# A minibinder against a PilZ domain

A tryptophan lay on a strand of the target, a PilZ domain-containing protein from unclassified Acidobacteriota, with leucines and a proline nearby and charged residues on either side.

Target sequence: MDDERRSDRRVGVNLSTRWRGVTGSHEGRIEDLSVNGCFVNTKGAADVGEIISLLIKRPSGQWLPLRGKVVSTQQLVGFSLSFSILDEKEQQSLRELVEIHA

Starting minibinder: SREREERLEREKEEIVREAKEEADEVLEKLGKSEEKREDLKDFIDDIGENPEEFNENGIYLEDIEEYLANLLPGNPDPLFDFMYLMFRILLRQ

Co-folded model of the target and the binder:
């Protein structure tokens, strides 16, 4: 069995983000993060099932490009995103980002 | 390994090609001159060829967003799209 439960670890963060969905590009904050997803605190609106392109600003200052699908929304607060189309470098960088904040 | 490095280089080259095609399509639709289109493509090439000038330890990380904002005033969606592509290129360094 793969170590899926350890890959589900969510860590509290407060990282700048920019994202793009159907309504256009927006800004926000990443409030929690795992290798499988994150919560985006934002004034921009997104719908469950919507595909989102996301840039997360790492502590180094370099933006980490990710992509995912909205799995839930909290009106006027933000949405939860499940990462879905990540290549090897994106996954590696995401694991490192989670480990730094663990 | 040499195989992993070759794969990353191929992936980077593909993203560079995609970004340059996007530059032609988007800037033509926005009515930007041929000179501005070529300038953006040269910038994309520079990111792929000289990543150390644009990585997290260089002085030019903020230059990417500033450059795009000056090129694309009032166009936040294309700005995001090019930032997304350019940082995908940089990730493969």
């Amino acid at each position: 069995m793969d170590d899926e439960r350890r890959s589900d670890r969510r860590v509290g963060v407060n990282l700048s983000t920019r994202w793009r969905g159907v309504t256009g590009s927006h800004e926000g904050r990443i409030e929690d993060l795992s290798v499988n997803g994150c919560f985006v605190n934002t004034k921009g609106a997104a719908d469950v099932g919507e595909i989102i392109s996301l840039l997360i600003k790492r502590p180094s200052g370099q933006w980490l490009p990710l992509r995912g699908k909205v799995v839930s929304t909290q009106q006027l607060v933000g949405f939860s995103l499940s990462f879905s189309i990540l290549d090897e470098k994106e996954q590696q960088s995401l694991r490192e980002l989670v480990e730094i904040h663990a | 390994s040499r195989e992993r490095e070759e794969r990353l280089e191929r992936e980077k080259e593909e993203i560079v090609r995609e970004a340059k095609e996007e530059a032609d399509e988007v800037l033509e639709k926005l009515g930007k001159s041929e000179e501005k289109r070529e300038d953006l493509k040269d910038f994309i090439d520079d990111i792929g060829e000289n990543p150390e000038e644009f990585n997290e330890n260089g002085i030019y990380l903020e230059d990417i967003e500033e450059y795009l904002a000056n090129l694309l005033p009032g166009n936040p969606d294309p700005l995001f799209d090019f930032m997304y592509l350019m940082f995908r290129i940089l990730l493969r360094q």

All structures were modelled, and all binding outcomes were predicted from those models rather than measured. Each variant carried binder mutations and was compared with the reference, the best design up to that point.

## The charged edges

Arg4His, Leu8Phe, Glu56Asn and Glu65Asp came first. Binder Arg4 and Glu65 had formed salt bridges with target Glu88 and Arg18, while Leu8 touched target Lys89 and Glu56 hydrogen-bonded to target Ser60. The variant ranked far worse and could not be placed reliably on the target. Weakened charge pairing may have contributed.

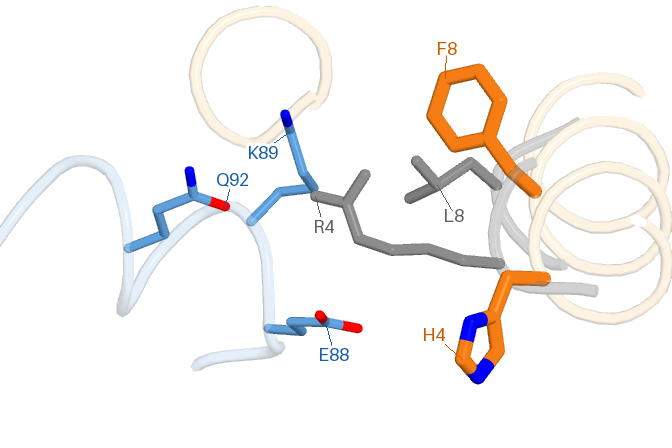
Arg4His and Leu8Phe overlaid on the reference pose near target Glu88, Lys89 and Gln92, with old side chains gray, new ones orange and target residues blue. Throughout, dashed lines are the polar contacts of just the one model drawn; the text counts only contacts that most of the models share.

Glu65Leu, Met83Leu, Arg88Met and Leu91Val replaced the partners of target Arg18, Leu55/Trp63, Pro65/Glu90 and Leu64/Pro65/Lys89/Glu90, respectively. This combination underperformed heavily in silico. Its position was uncertain, perhaps because charge pairing and packing were disturbed together.

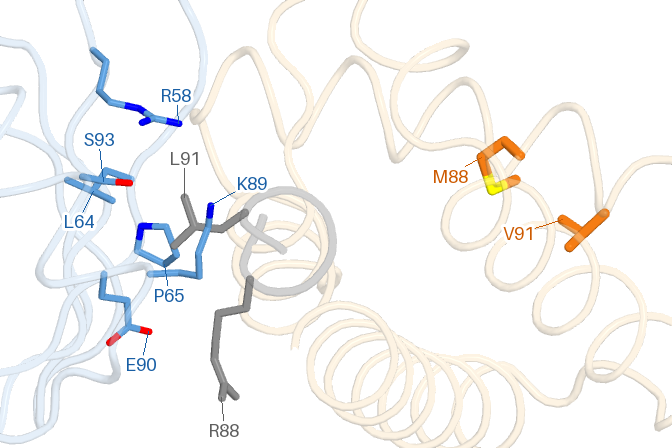
Leu91Val and Arg88Met overlaid on the reference pose near target Pro65, Lys89 and Glu90.

## The strand surface

Leu61Pro, Leu79Ile and Tyr84Phe altered residues that had touched target Gln62, grazed target Arg18, and covered target Ser53, Leu55, Pro65 and Leu66, respectively. The tyrosine also hydrogen-bonded to that Leu66 backbone. The variant ranked better and became the reference. Binder Pro61 met target Gly61, Ile79 made no lasting contact, and Phe84 lost the hydrogen bond but added target Arg67. A nonpolar ring plausibly suited this largely hydrophobic patch, although no mutation was isolated.

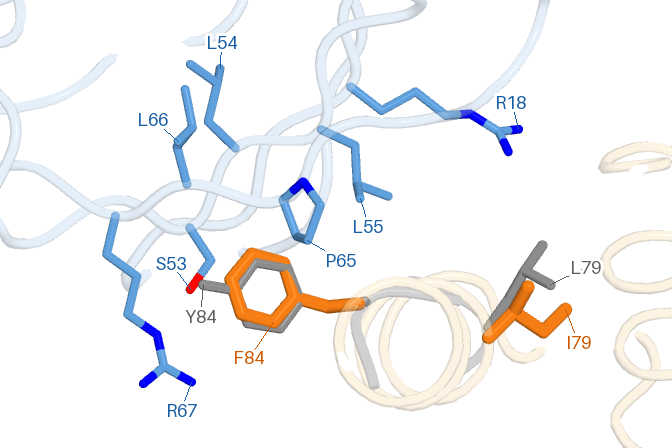
Tyr84Phe and Leu79Ile with target Arg18, Leu55, Pro65, Leu66 and Arg67.

Asp77Asn, Asp81Glu and Phe87Ala changed the partners of target Arg20/Gly24/Ser25, Arg20 and Trp63/Pro65, respectively. The result ranked worse. Binder Asn77 still hydrogen-bonded to target Ser25 and Glu81 still paired with target Arg20, but contacts with target Gly24 and Trp63 were lost. Less negative charge beside the arginine may have mattered.

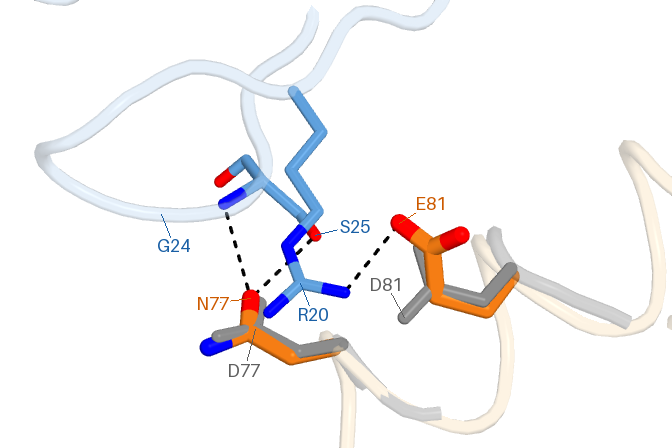
Asp77Asn and Asp81Glu with target Arg20, Gly24 and Ser25.

Glu65Tyr, Pro76Lys, Asp81Tyr and Arg88Lys followed. The two acids had paired with target Arg18 and Arg20, the proline grazed target Ser25, and the arginine paired with target Asp87 and Glu90. In silico, the variant underperformed by a wide margin. Binder Tyr65 merely rested against target Arg18, Tyr81 disengaged, and Lys88 lost target Asp87. The missing salt bridges were a likely cost.

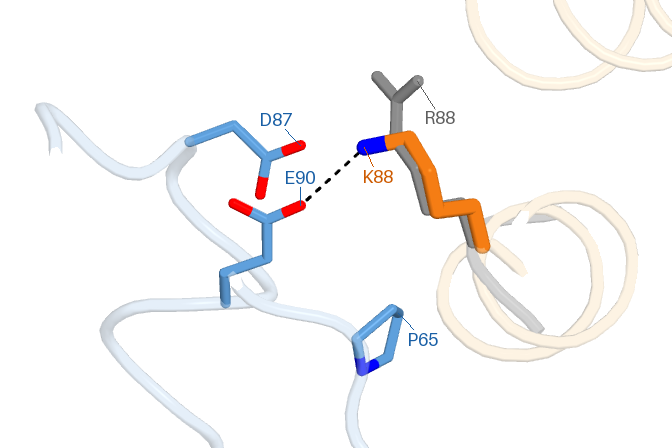
Arg88Lys with target Pro65, Asp87 and Glu90.

Gly58Pro, Pro61Leu, Pro76Lys and Phe87Ala affected a loop glycine without steady contacts and the partners of target Gly61, Ser25 and Trp63/Pro65. This set ranked worse. Binder Leu61 reached target Trp63, Ala87 kept only target Pro65, and Met83 left target Leu55. Moving a proline into the loop and another out of the adjoining helix may have altered the backbone unfavorably.

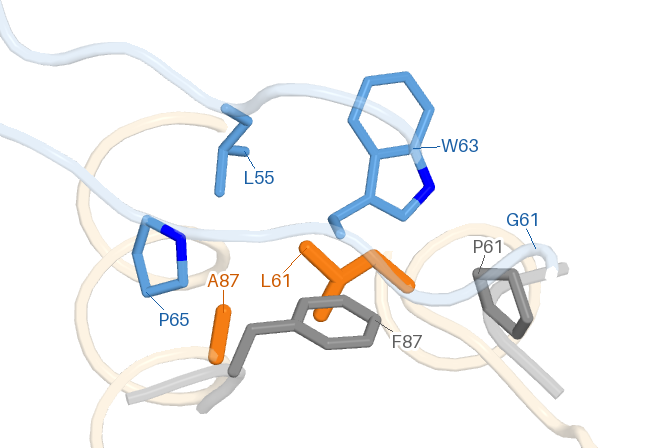
Pro61Leu and Phe87Ala with target Leu55, Gly61, Trp63 and Pro65.

Pro76Leu, Phe80Leu, Phe87Leu and Leu91Val all lay in the binder's fourth helix. Its Phe80 had spanned target Arg18, Trp19, Arg20, Ser25, Ser53 and Leu55, while the others touched target Ser25, Trp63/Pro65 and Leu64/Lys89/Glu90. The ranking was far worse, and no dependable complex emerged. Leucine probably could not cover the area of the ring at position 80.

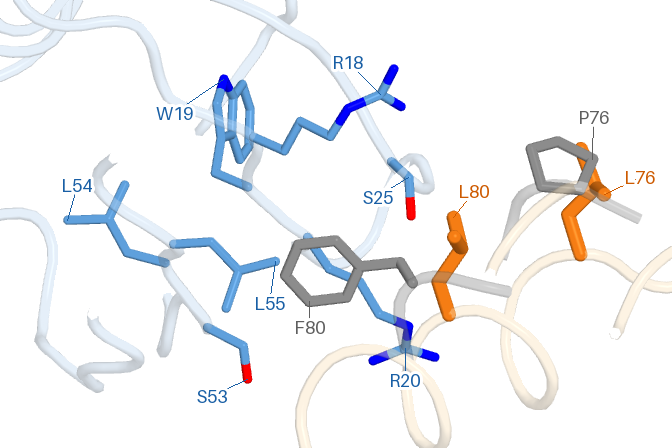
Phe80Leu and Pro76Leu overlaid on the reference pose near target Arg18, Arg20, Ser25 and Leu55.

## Around the target's tryptophan

Glu65Asp, Asp77Glu, Phe87Tyr and Arg92Tyr changed the partners of target Arg18, Arg20/Gly24/Ser25, Trp63/Pro65 and Asp87/Lys89/Glu90, respectively. The variant ranked about level with the reference, which was retained. Binder Asp65 and Tyr92 traded salt bridges for hydrogen bonds to target Trp63 and Asp87, Glu77 kept its bond to the target Ser25 backbone, and Tyr87 added target Gln62. Gains and losses may have balanced.

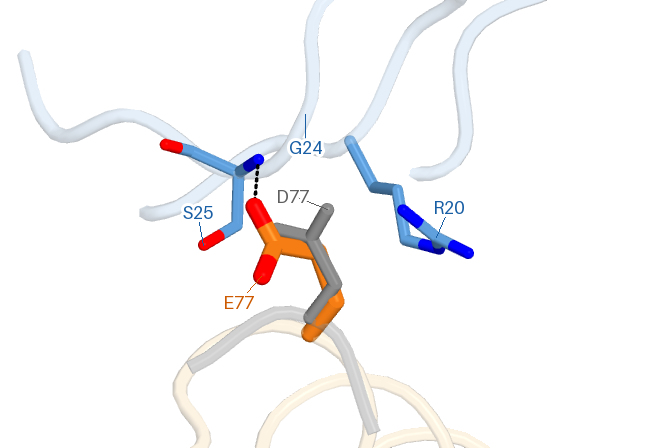
Asp77Glu with target Arg20, Gly24 and Ser25.

Arg2Glu and Phe54Ile, at positions without steady target contact, were combined with Pro76Lys and Phe87Ala, where the old residues grazed target Ser25 and touched target Trp63/Pro65. The variant outperformed the reference in silico and replaced it. Binder Lys76 now hydrogen-bonded to the target Ser25 backbone, Ala87 touched only target Pro65, Glu62 paired with target Lys57, and Phe84 reached target Leu54. Lys76 and Ala87 had also appeared together in a poorer variant, so context evidently mattered, and the contacts did not fully explain the gain.

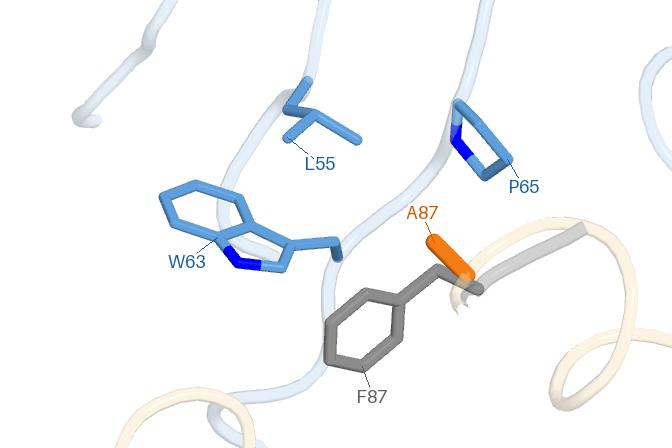
Phe87Ala with target Leu55, Trp63 and Pro65.

Ile59Thr, Pro61His and Met83Leu came next. Binder Ile59 had made a backbone hydrogen bond to target Gln62, Pro61 lay against target Gly61, Gln62 and Trp63, and Met83 against target Leu55 and Trp63. The design ranked far worse. The hydrogen bond vanished, and His61 and Leu83 only skimmed the target, suggesting a poorer fit around the tryptophan.

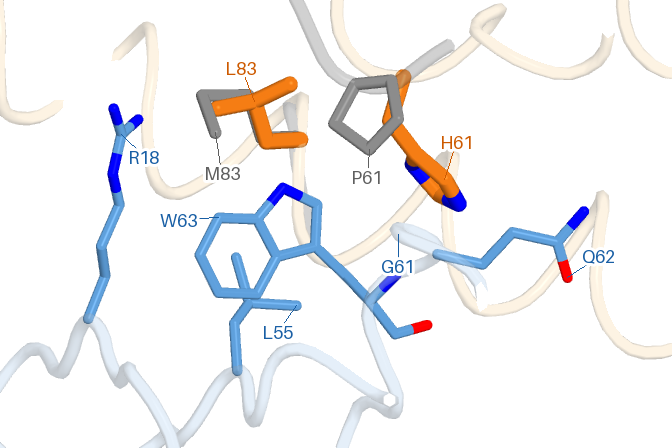
Pro61His and Met83Leu with target Leu55, Gly61, Gln62 and Trp63.

## The aromatic center and its flanks

Arg7Thr and Glu65Leu replaced salt-bridge partners of target Glu88 and Arg18, while Phe80Ala and Phe84His replaced the rings flanking target Ser53 and Leu55. Marked underperformance in silico followed. No trustworthy pose was found, consistent with a loss of hydrophobic surface and charge pairing.

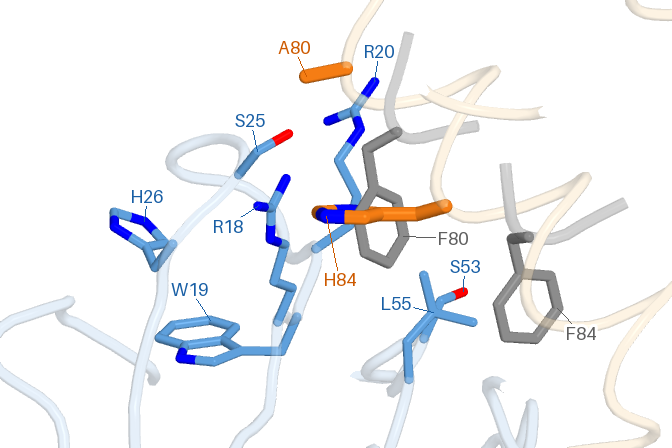
Phe80Ala and Phe84His overlaid on the reference pose near target Arg18, Arg20, Ser53 and Leu55.

Arg4Glu was combined with Tyr60Ala and Asn75Asp. The arginine had engaged target Glu88 and Gln92 while lying near the like-charged Lys89, the tyrosine grazed target Gln62, and the asparagine had no steady contact. The ranking was essentially unchanged, and the reference stayed. Binder Glu4 only brushed target Gln92, and the other two made no lasting contact. Relief of repulsion may have offset the lost salt bridge.

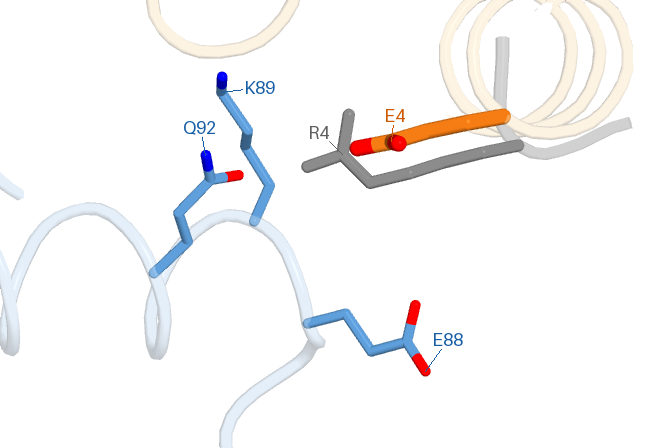
Arg4Glu with target Glu88, Lys89 and Gln92.

Phe80Gln, Phe84Tyr and Leu91Asn added polarity to both central positions and to the leucine against target Lys89 and Glu90. The variant ranked far worse. The new residues hydrogen-bonded to the target's Arg18 backbone, Leu66 backbone and Glu90, respectively, but Gln80 no longer covered target Trp19, Arg20, Ser53 or Leu55. Hydrogen bonds apparently could not replace nonpolar packing here.

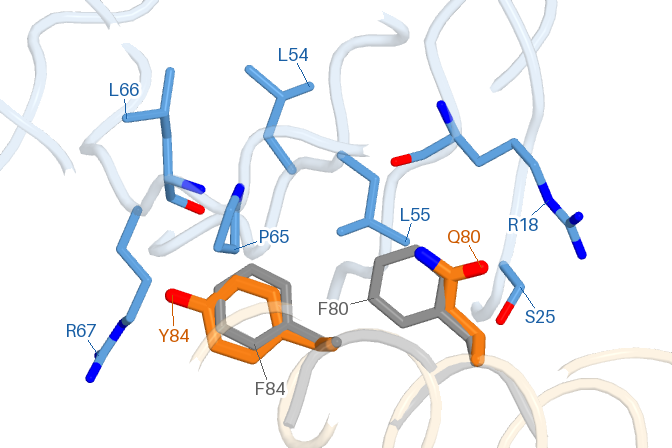
Phe84Tyr and Phe80Gln with target Arg18, Leu55, Pro65 and Leu66.

## The rim and the binder loop

Arg4Lys, Asp77Glu and Leu91Val altered the partners of target Glu88/Gln92, Arg20/Gly24/Ser25 and Lys89/Glu90, while Glu11Pro changed a helical residue without steady contact. This variant underperformed in silico. Binder Lys4 disengaged, Glu77 lost the salt bridge to target Arg20, and Val91 made only glancing contact. Since changes at positions 4 and 77 had been tolerated before, the shorter valine or a helix-disrupting proline seemed likelier causes.

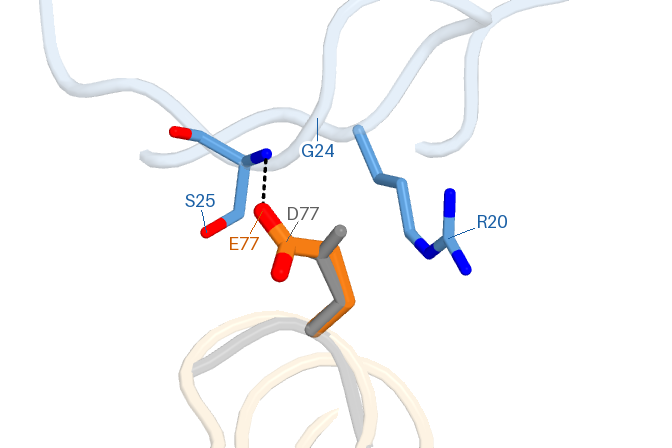
Asp77Glu with target Arg20, Gly24 and Ser25.

Ile59Lys, Tyr60Leu and Glu65Asn replaced two residues contacting target Gln62 and the acid paired with target Arg18. The design ranked far worse. None of the new residues held a steady contact, and binder Arg4 also lost its partners. As with Thr59, the backbone hydrogen bond disappeared, suggesting that isoleucine helped position the loop.

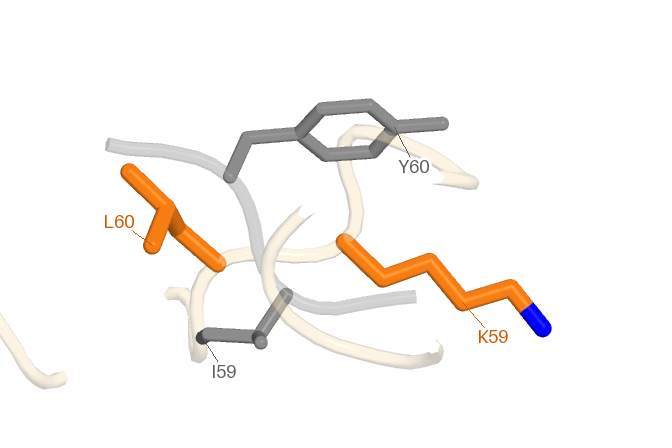
Ile59Lys and Tyr60Leu, with the old binder overlaid on the new pose and no target residue close enough to draw.

Arg7Ala, Glu65Asn and Arg92His removed charges paired with target Glu88, Arg18 and Asp87/Glu90, while Ala87Leu enlarged the residue on target Pro65. The variant fell far below the reference in ranking and gave no reliable pose. Losing charges on both edges probably contributed.

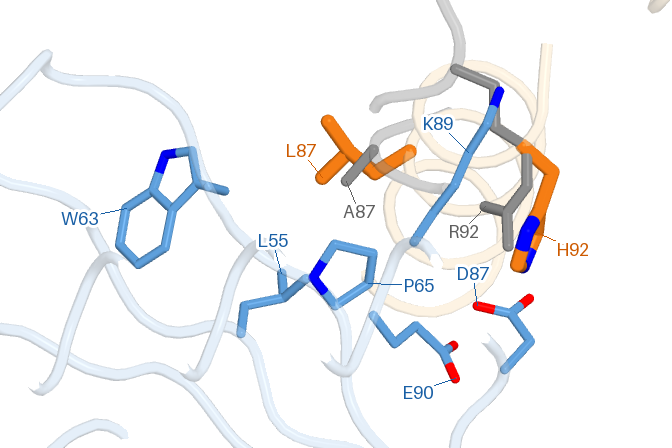
Arg92His and Ala87Leu with target Trp63, Pro65, Asp87 and Glu90.

## The interface as a whole

The best design carried Arg2Glu, Phe54Ile, Leu61Pro, Pro76Lys, Leu79Ile, Tyr84Phe and Phe87Ala. It ranked better than the start, with a confidently predicted interface.

Final minibinder: SEEREERLEREKEEIVREAKEEADEVLEKLGKSEEKREDLKDFIDDIGENPEEINENGIYPEDIEEYLANLLPGNKDPIFDFMFLMARILLRQ

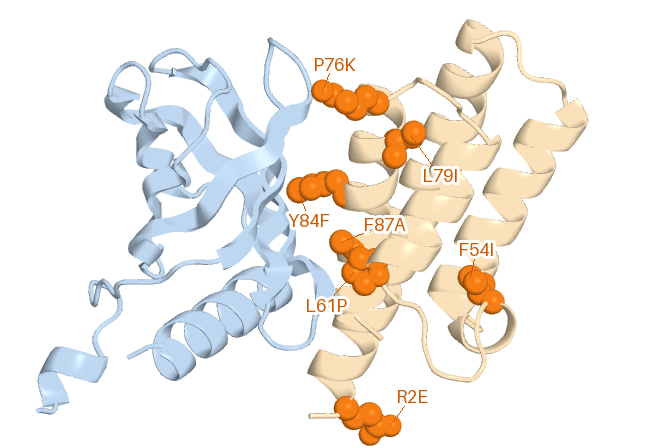
The final complex, with the target pale blue, the binder pale orange and side chains differing from the start as orange spheres.

Because mutations always came in groups, individual preferences remained inferences. The predictions favored a nonpolar center, with binder Phe80 and Phe84 over target Ser53 and Leu55, Met83 and Pro61 against target Trp63, and Leu91 against target Lys89 and Glu90. Binder Ile59 appeared to support the backbone bond to target Gln62.

Around this center, they favored complementary charges: binder acids at 62, 65, 77 and 81 facing target Lys57, Arg18 and Arg20, and arginines at 7 and 92 facing target Glu88, Asp87 and Glu90. Binder positions 4 and 87 were more permissive in some contexts. The changes to avoid, by these predictions, were smaller or polar residues at binder positions 80 and 91, leucine at 83, polar residues at 59 and uncharged residues at 65.